A protein surface that mixes greasy side chains with acidic ones poses a double problem. A binder must cover the nonpolar groups closely enough to displace water, yet avoid burying a carboxylate without a polar partner. The largely helical site considered here, on a CdiI immunity protein domain-containing protein from Microbacterium hydrocarbonoxydans, is such a surface.

Target sequence: MLRALVTWDGDPAQLTRELLSSPPFVRSGLVVLRLQDIDAAIRRFVSGRASAEDLADWAECVHTVEDIDLDDAARDLIAQALFELSTPELFGSMEDISTSLLRRISSS

Starting nanobody: QVQLVESGGGLVQPGRSLRLSCAASGYTISSRSVAWYRQAPGKQRELVASIFLRSLIFYADSVKGRFTISRDNGKNTVYLQMNSLKPEDTAVYYCNVGGKLYWGQGTQVTVSS

Folding the sequences together gives this model.
Amino acid sequence: MLRALVTWDGDPAQLTRELLSSPPFVRSGLVVLRLQDIDAAIRRFVSGRASAEDLADWAECVHTVEDIDLDDAARDLIAQALFELSTPELFGSMEDISTSLLRRISSS
Amino acid sequence: QVQLVESGGGLVQPGRSLRLSCAASGYTISSRSVAWYRQAPGKQRELVASIFLRSLIFYADSVKGRFTISRDNGKNTVYLQMNSLKPEDTAVYYCNVGGKLYWGQGTQVTVSS
Repeated sequence: MLRALVTWDGDPAQLTRELLSSPPFVRSGLVVLRLQDIDAAIRRFVSGRASAEDLADWAECVHTVEDIDLDDAARDLIAQALFELSTPELFGSMEDISTSLLRRISSS
Repeated sequence: QVQLVESGGGLVQPGRSLRLSCAASGYTISSRSVAWYRQAPGKQRELVASIFLRSLIFYADSVKGRFTISRDNGKNTVYLQMNSLKPEDTAVYYCNVGGKLYWGQGTQVTVSS
């Protein structure tokens, strides 16, 4: 269920509701969010397979679940990306945010 | 059942300080995003301050240097220290945890001479 949320394999809102209604988990067999997961989510939007609202909802759901860890190698960029994607009204259009993030991910 | 209870609002003169508190129950805030939003009459709700994913701290430009968000994980409580209050800070302030999932009922802050 955590891996499905991170890889956007299903409805993020439904997966999150199921995860949040479950008892807290001990972190064994960790799920790690990596830059490639951010990249894939953005490209789903860029290719027209998801709306701007869908991408924002995915980012909102992913940062809500405490059992998802961030890849240490890119922790700051991942956190910044999730913040920008989940609060696009602070940063501009989703198109501009996506273009900027894809460039920042490719140069990391 | 998740419950967020804000307190600490009130009527104050410009230049004074207030500290808002948001006590959470039914939800552990220690590793989660926490935030304060505000809504002035006739305006859209806006993000004032947040602690995103335990470490990324954001402040709206209009409050930088005056407001400080913090949390006490032992008390499961989020705070907003508001210094040098201005009339334009007048709004209902809402506590938010877990992204857009959980909201408090709001507390009124009025800054008037």

All structures and effects on binding described here come from computational prediction, not from experiment. Residues are numbered sequentially along each chain, without an antibody numbering scheme.

At the outset, the nanobody's CDR2 lies against the target's His63, Ala79, Gln80, Leu82, Phe83 and Leu90. CDR1 meets the target's His63 and Glu66, and CDR3 its Glu60 and Thr64. Each design mutates the template, the best nanobody so far, and is compared with it.

The first design combines Phe52Tyr in CDR2 with Gly98Gln in CDR3, and is predicted to bind worse. In the template, Phe52 rests against the target's His63, Leu82 and Phe83, while Gly98 only grazes its Thr64. The added hydroxyl may suit that largely nonpolar patch poorly, or glutamine may crowd CDR3. The variant has no reliable pose to decide the matter, and the template stays.

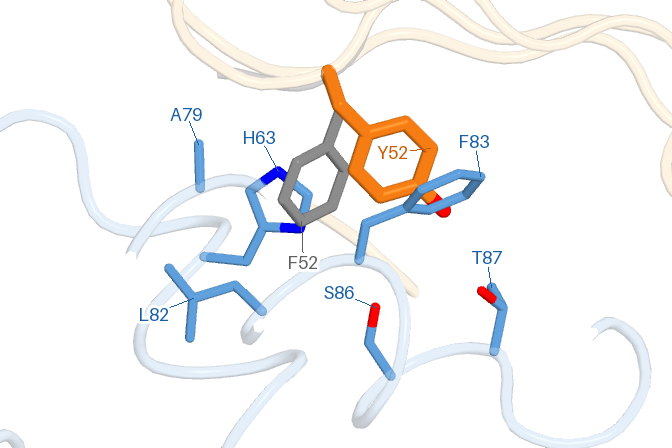
Phe52Tyr near the target's His63, Leu82 and Phe83, with the old side chain gray, the new one orange and target residues blue. Here and below, any dashes link polar atoms that lie close in one sampled model; the text follows the consensus of the predictions, so the two can differ.

Arg32Val in CDR1 with Leu53Trp in CDR2 ranks lower. Arg32 lies against the target's Glu66, and Leu53 fits among its His63, Ala79 and Leu82. Valine removes a positive charge beside an acid, and tryptophan demands much more room than leucine. Either could explain why the modelled complex becomes uncertain.

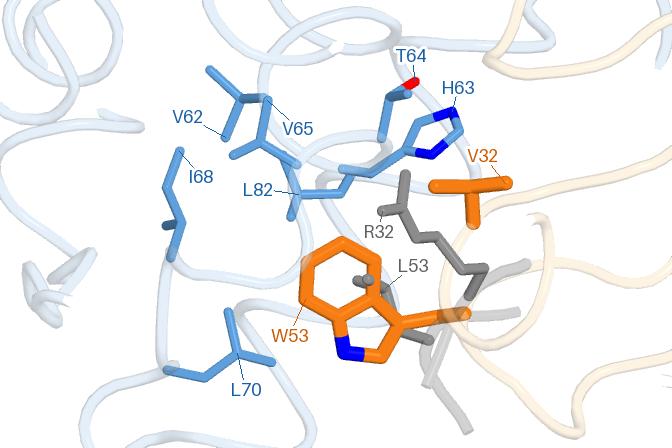
Leu53Trp and Arg32Val, with target residues including His63, Val65, Ile68 and Leu82.

Pairing Leu56Gly in CDR2 with Lys100Gly in CDR3 is computed to be unfavorable, leaving no dependable pose. Leu56 covers the target's Gln80 and Phe83, while Lys100 lies against its Glu60 and hydrogen-bonds to it through the backbone. Glycine could keep a backbone bond, but it gives up side-chain packing and probably loosens both loops.

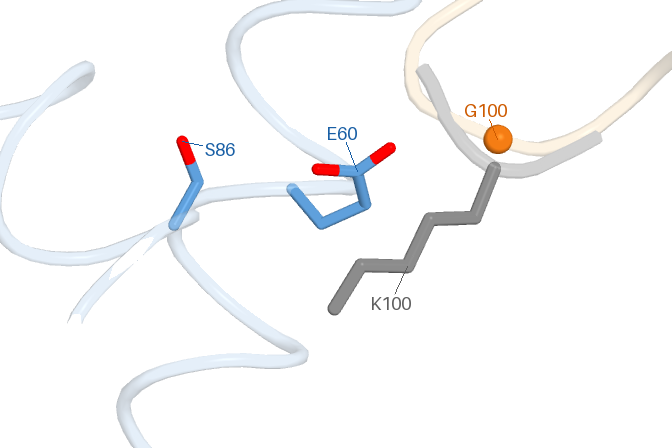
Lys100Gly laid onto the template's pose, beside the target's Glu60 and Ser86.

With Ser33Thr in CDR1 and Leu56Arg, predicted affinity decreases and the binder's placement is unclear. Threonine retains the hydroxyl that could continue Ser33's hydrogen bond to the target's His63, but adds a methyl group. Arginine brings a charge to where leucine met the target's Phe83, plausibly the greater disturbance, although the two mutations are not separated.

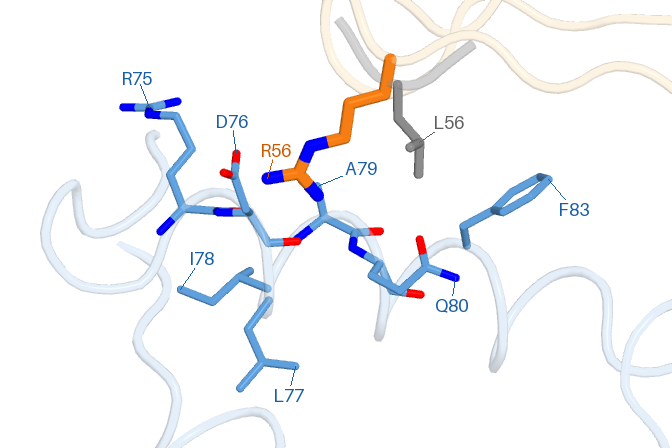
Leu56Arg laid onto the template's pose, near the target's Ala79, Gln80 and Phe83.

Gly98Arg and Lys100Leu together rank lower, with no settled binding geometry. A long cation replaces the glycine skimming the target's Thr64, and the lysine beside its Glu60 turns nonpolar. The net charge of CDR3 is unchanged, so the position of the charge, or the bulk at 98, may be what matters.

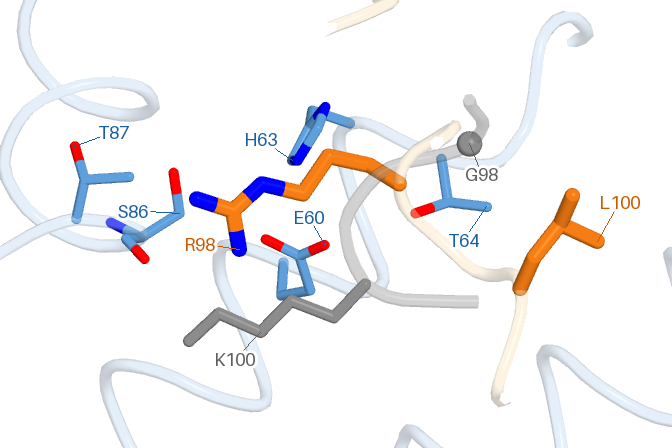
Gly98Arg and Lys100Leu laid onto the template's pose, near the target's Glu60, His63 and Thr64.

The design carrying Ser50Ala in CDR2 and Gly99Asn in CDR3 is predicted to bind worse. Ser50 only brushes the target's Phe83, and Gly99 is in marginal contact with its Glu60, His63 and Thr64. These faint contacts do not explain the result, and the variant yields no trustworthy structure.

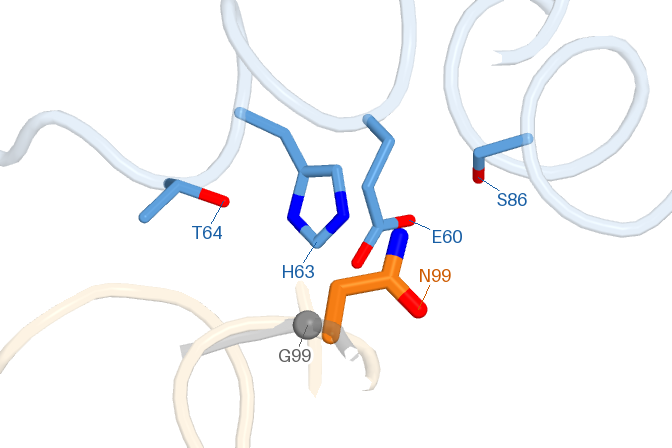
Gly99Asn laid onto the template's pose, near the target's Glu60, His63, Thr64 and Ser86.

Phe52Gln with Phe58Leu, both in CDR2, is computed to be unfavorable. In the template both rings touch the target's Phe83, and Phe58 also reaches its Leu90. A polar amide and a smaller aliphatic group probably cover this hydrophobic surface less well, and no convincing pose emerges.

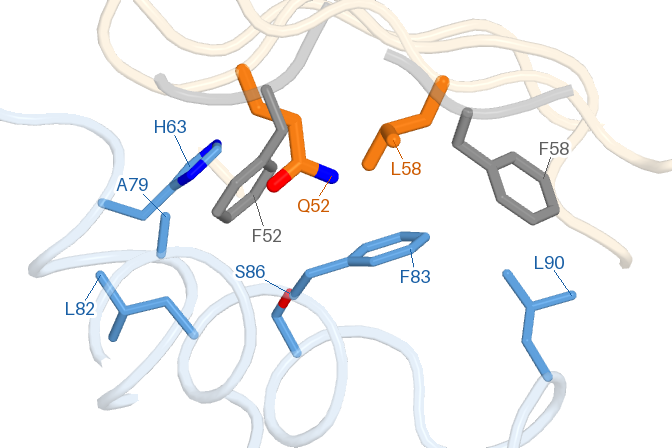
Phe52Gln and Phe58Leu, with the target's His63, Leu82, Phe83 and Leu90.

Predicted affinity decreases for Phe52Trp combined with Phe58Val, and the docking is ill defined. Both positions stay hydrophobic, but an indole may be too large beside the target's His63 and Leu82, and valine too short to reach its Leu90. Shape appears to count as well as greasiness.

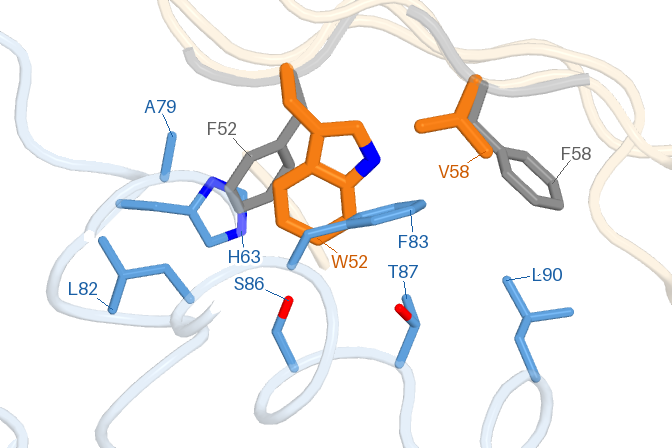
Phe52Trp and Phe58Val laid onto the template's pose, near the target's His63, Leu82, Phe83 and Leu90.

Ser31Gly in CDR1 together with Phe58Ile ranks lower. Glycine lacks the hydroxyl with which Ser31 hydrogen-bonds to the target's Glu66, and branched isoleucine cannot present a flat face to its Phe83. With the variant's position unresolved, the cost cannot be assigned to either.

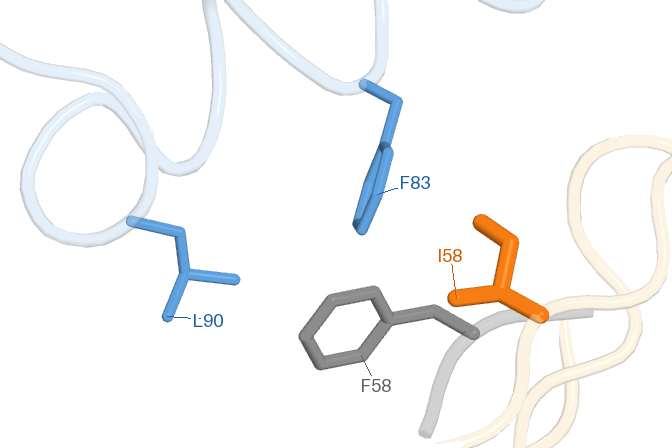
Phe58Ile beside the target's Phe83 and Leu90.

Combining Ser50Thr with Phe58Leu is predicted to bind worse and gives no firm pose. Threonine adds a methyl group at the edge of the target's Phe83, while leucine removes the ring covering that residue and Leu90. Leucine, valine and isoleucine at 58 have all accompanied losses, which suggests a preference for the aromatic ring, though none is tested alone.

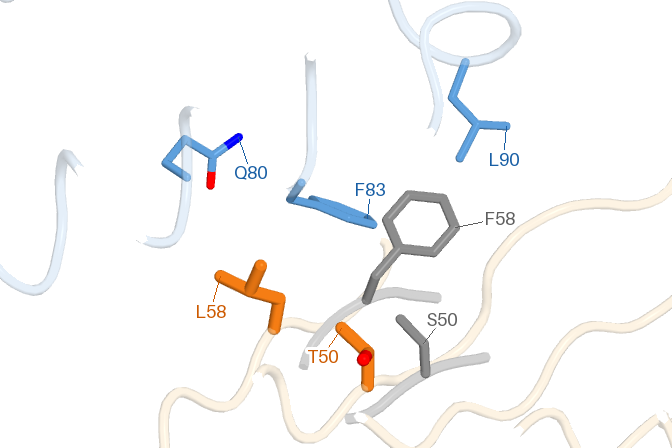
Phe58Leu and Ser50Thr, near the target's Gln80, Phe83 and Leu90.

Ser31Lys with Phe52Ser is computed to be unfavorable. Lysine could in principle pair with the target's Glu66, replacing the serine's hydrogen bond, but no credible complex shows it doing so. Serine at 52, meanwhile, is too small to fill the space against the target's His63, Leu82 and Phe83.

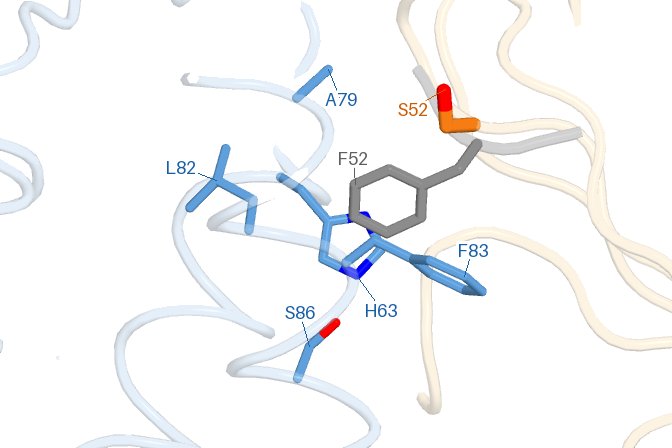
Phe52Ser from the double mutant, laid onto the template's pose near the target's His63, Leu82 and Phe83.

Phe52Ser alone ranks lower, again without a reliable pose. Losing this one ring is thus enough to unsettle the prediction, so the preceding result says little about Lys31. Tyrosine, glutamine, tryptophan and serine at 52 all appear in lower-ranked designs, consistent with a patch that matches phenylalanine in both size and polarity.

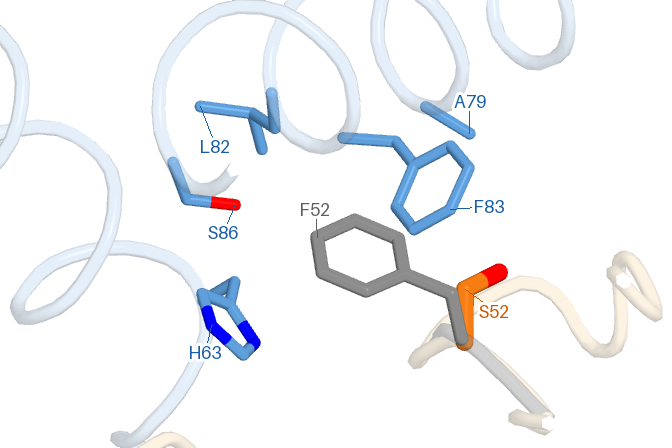
The single mutation Phe52Ser laid onto the template's pose, near the target's His63, Leu82 and Phe83.

For Arg32Leu with Gly98His, predicted affinity decreases and the binding mode is uncertain. Leucine, like valine earlier, cannot complement the charge of the target's Glu66. Histidine, like glutamine and arginine, adds bulk next to its Thr64. Both patterns are suggestive, but neither mutation is isolated, and the starting nanobody remains the template.

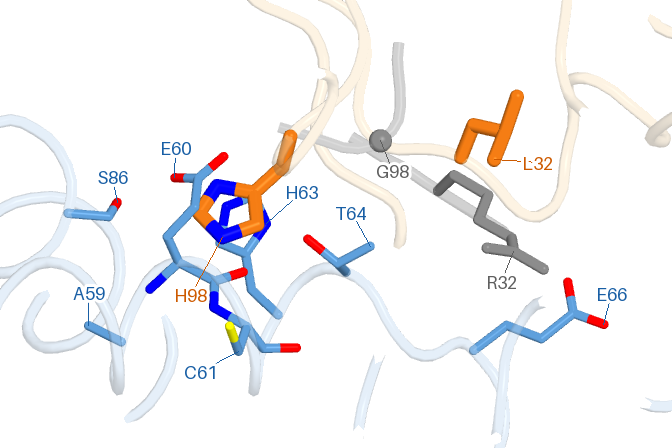
Arg32Leu and Gly98His laid onto the template's pose, near the target's Glu60, His63, Thr64 and Glu66.

Ser55Val in CDR2 is predicted to bind better. Serine makes no lasting contact, whereas valine packs against the target's Arg75, Asp76 and Ala79. Charged residues have nonpolar carbons along their stems, and valine probably buries these together with the alanine's methyl group, extending the existing CDR2 patch. The gain belongs to this single mutation, and the design becomes the template.

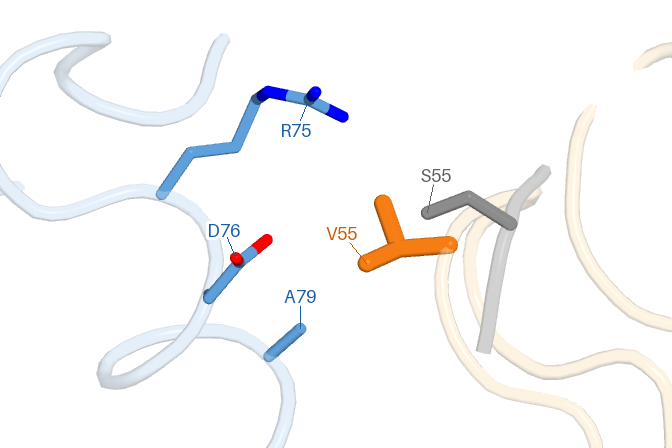
Ser55Val beside the target's Arg75, Asp76 and Ala79.

Tyr27His in CDR1 with Leu101Phe in CDR3 ranks higher. Tyr27 only skirts the target's Glu66, and histidine has no consistent contact. Leu101 packs against the target's Thr64 alone, whereas phenylalanine also reaches Thr16 and Cys61, which makes the larger ring the likelier contributor. Elsewhere, the binder's Ser31 gives up its hydrogen bond and packing with the target's Glu66, and its Arg54 forms a salt bridge to that acid. Ser33 regains the starting design's hydrogen bond to the target's His63, and the Gly98 backbone bonds to the target's Thr64. Both mutations are carried forward.

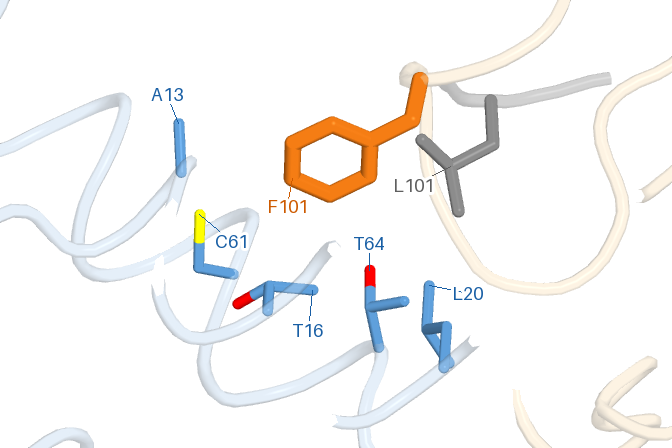
Leu101Phe near the target's Thr16, Leu20, Cys61 and Thr64.

Ile29Val in CDR1 with Gly99Lys is computed to be favorable. Neither residue at 29 touches the target steadily. Lys99, in place of a glycine that hardly engaged, lies along the target's Glu60, bonds to it through its own backbone, and hydrogen-bonds to the backbone of the target's Ser86. The binder's Lys100 loses its hold on Glu60, and Gly98 its bond to Thr64, so the loop trades contacts. Given the earlier loss with asparagine, lysine's reach and charge may be what suits this acidic spot, though both came with a second mutation. This design is the new template.

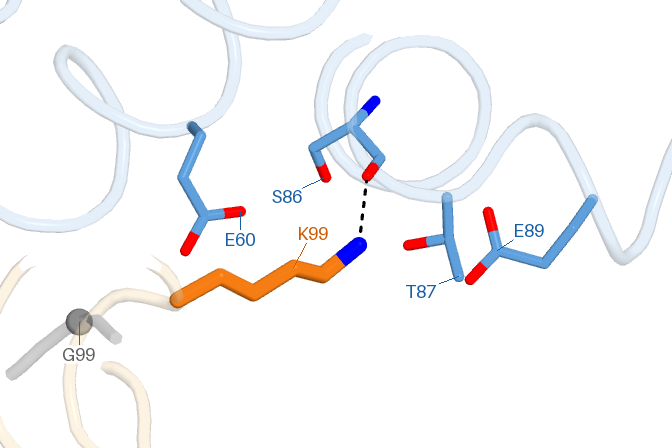
Gly99Lys, with the old binder laid onto the new pose, near the target's Glu60, Ser86 and Glu89.

With Ser31Pro and Arg54Ser in CDR2, predicted affinity increases. Proline, like the template's serine, makes only glancing contact with the target's Glu66. Serine at 54 gives up the salt bridge to that acid and has no steady contact, but the binder's Arg32 takes over the bridge. Proline may stiffen CDR1 in a helpful shape, or removing Arg54, which began near the target's like-charged Arg75, may leave Glu66 to a better placed partner. Both mutations are kept.

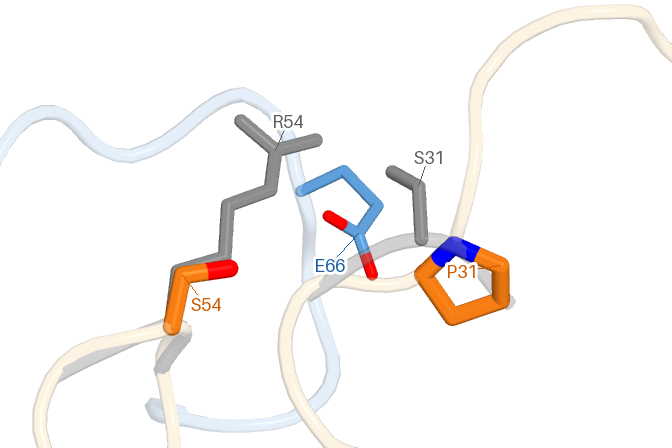
Ser31Pro and Arg54Ser, with the target's Glu66.

This design is the best overall. It ranks far higher than the starting nanobody, and its interface is predicted with confidence.

Final nanobody: QVQLVESGGGLVQPGRSLRLSCAASGHTVSPRSVAWYRQAPGKQRELVASIFLSVLIFYADSVKGRFTISRDNGKNTVYLQMNSLKPEDTAVYYCNVGKKFYWGQGTQVTVSS

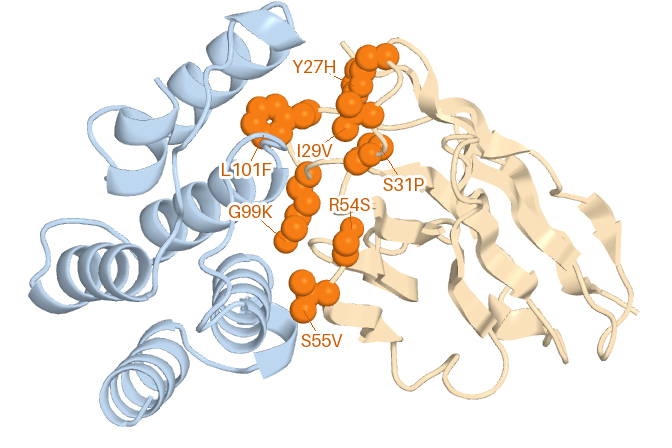
The final complex, with the target pale blue, the binder pale orange and side chains that differ from the start as orange spheres.

The predictions favor a well-fitted hydrophobic core over the target's His63, Ala79, Leu82, Phe83 and Leu90. The binder supplies it with phenylalanines at 52 and 58, leucines at 53 and 56, and framework Leu47, with Ser33 hydrogen-bonding to His63. They also favor extending the packing at its edges: valine at 55 against the target's Arg75, Asp76 and Ala79, and phenylalanine at 101 against its Thr16, Arg17, Leu20, Cys61 and Thr64. The binder's Tyr102 adds contact with Leu20.

Around this core, the modelled interface places long basic side chains beside the target's acids. The binder's Arg32 pairs with Glu66 and bonds to the backbone of Val65 and Ile68, its Lys99 lies along Glu60 and reaches Ser86, and its Lys100 pairs with Asp57.

The clearest thing to avoid is stripping the ring from position 52. On the weaker evidence of paired mutations, the predictions also disfavor other replacements there, aliphatic residues at 58, tryptophan at 53, glycine or arginine at 56, bulk at 98, and loss of the positive charge at 32 or 100.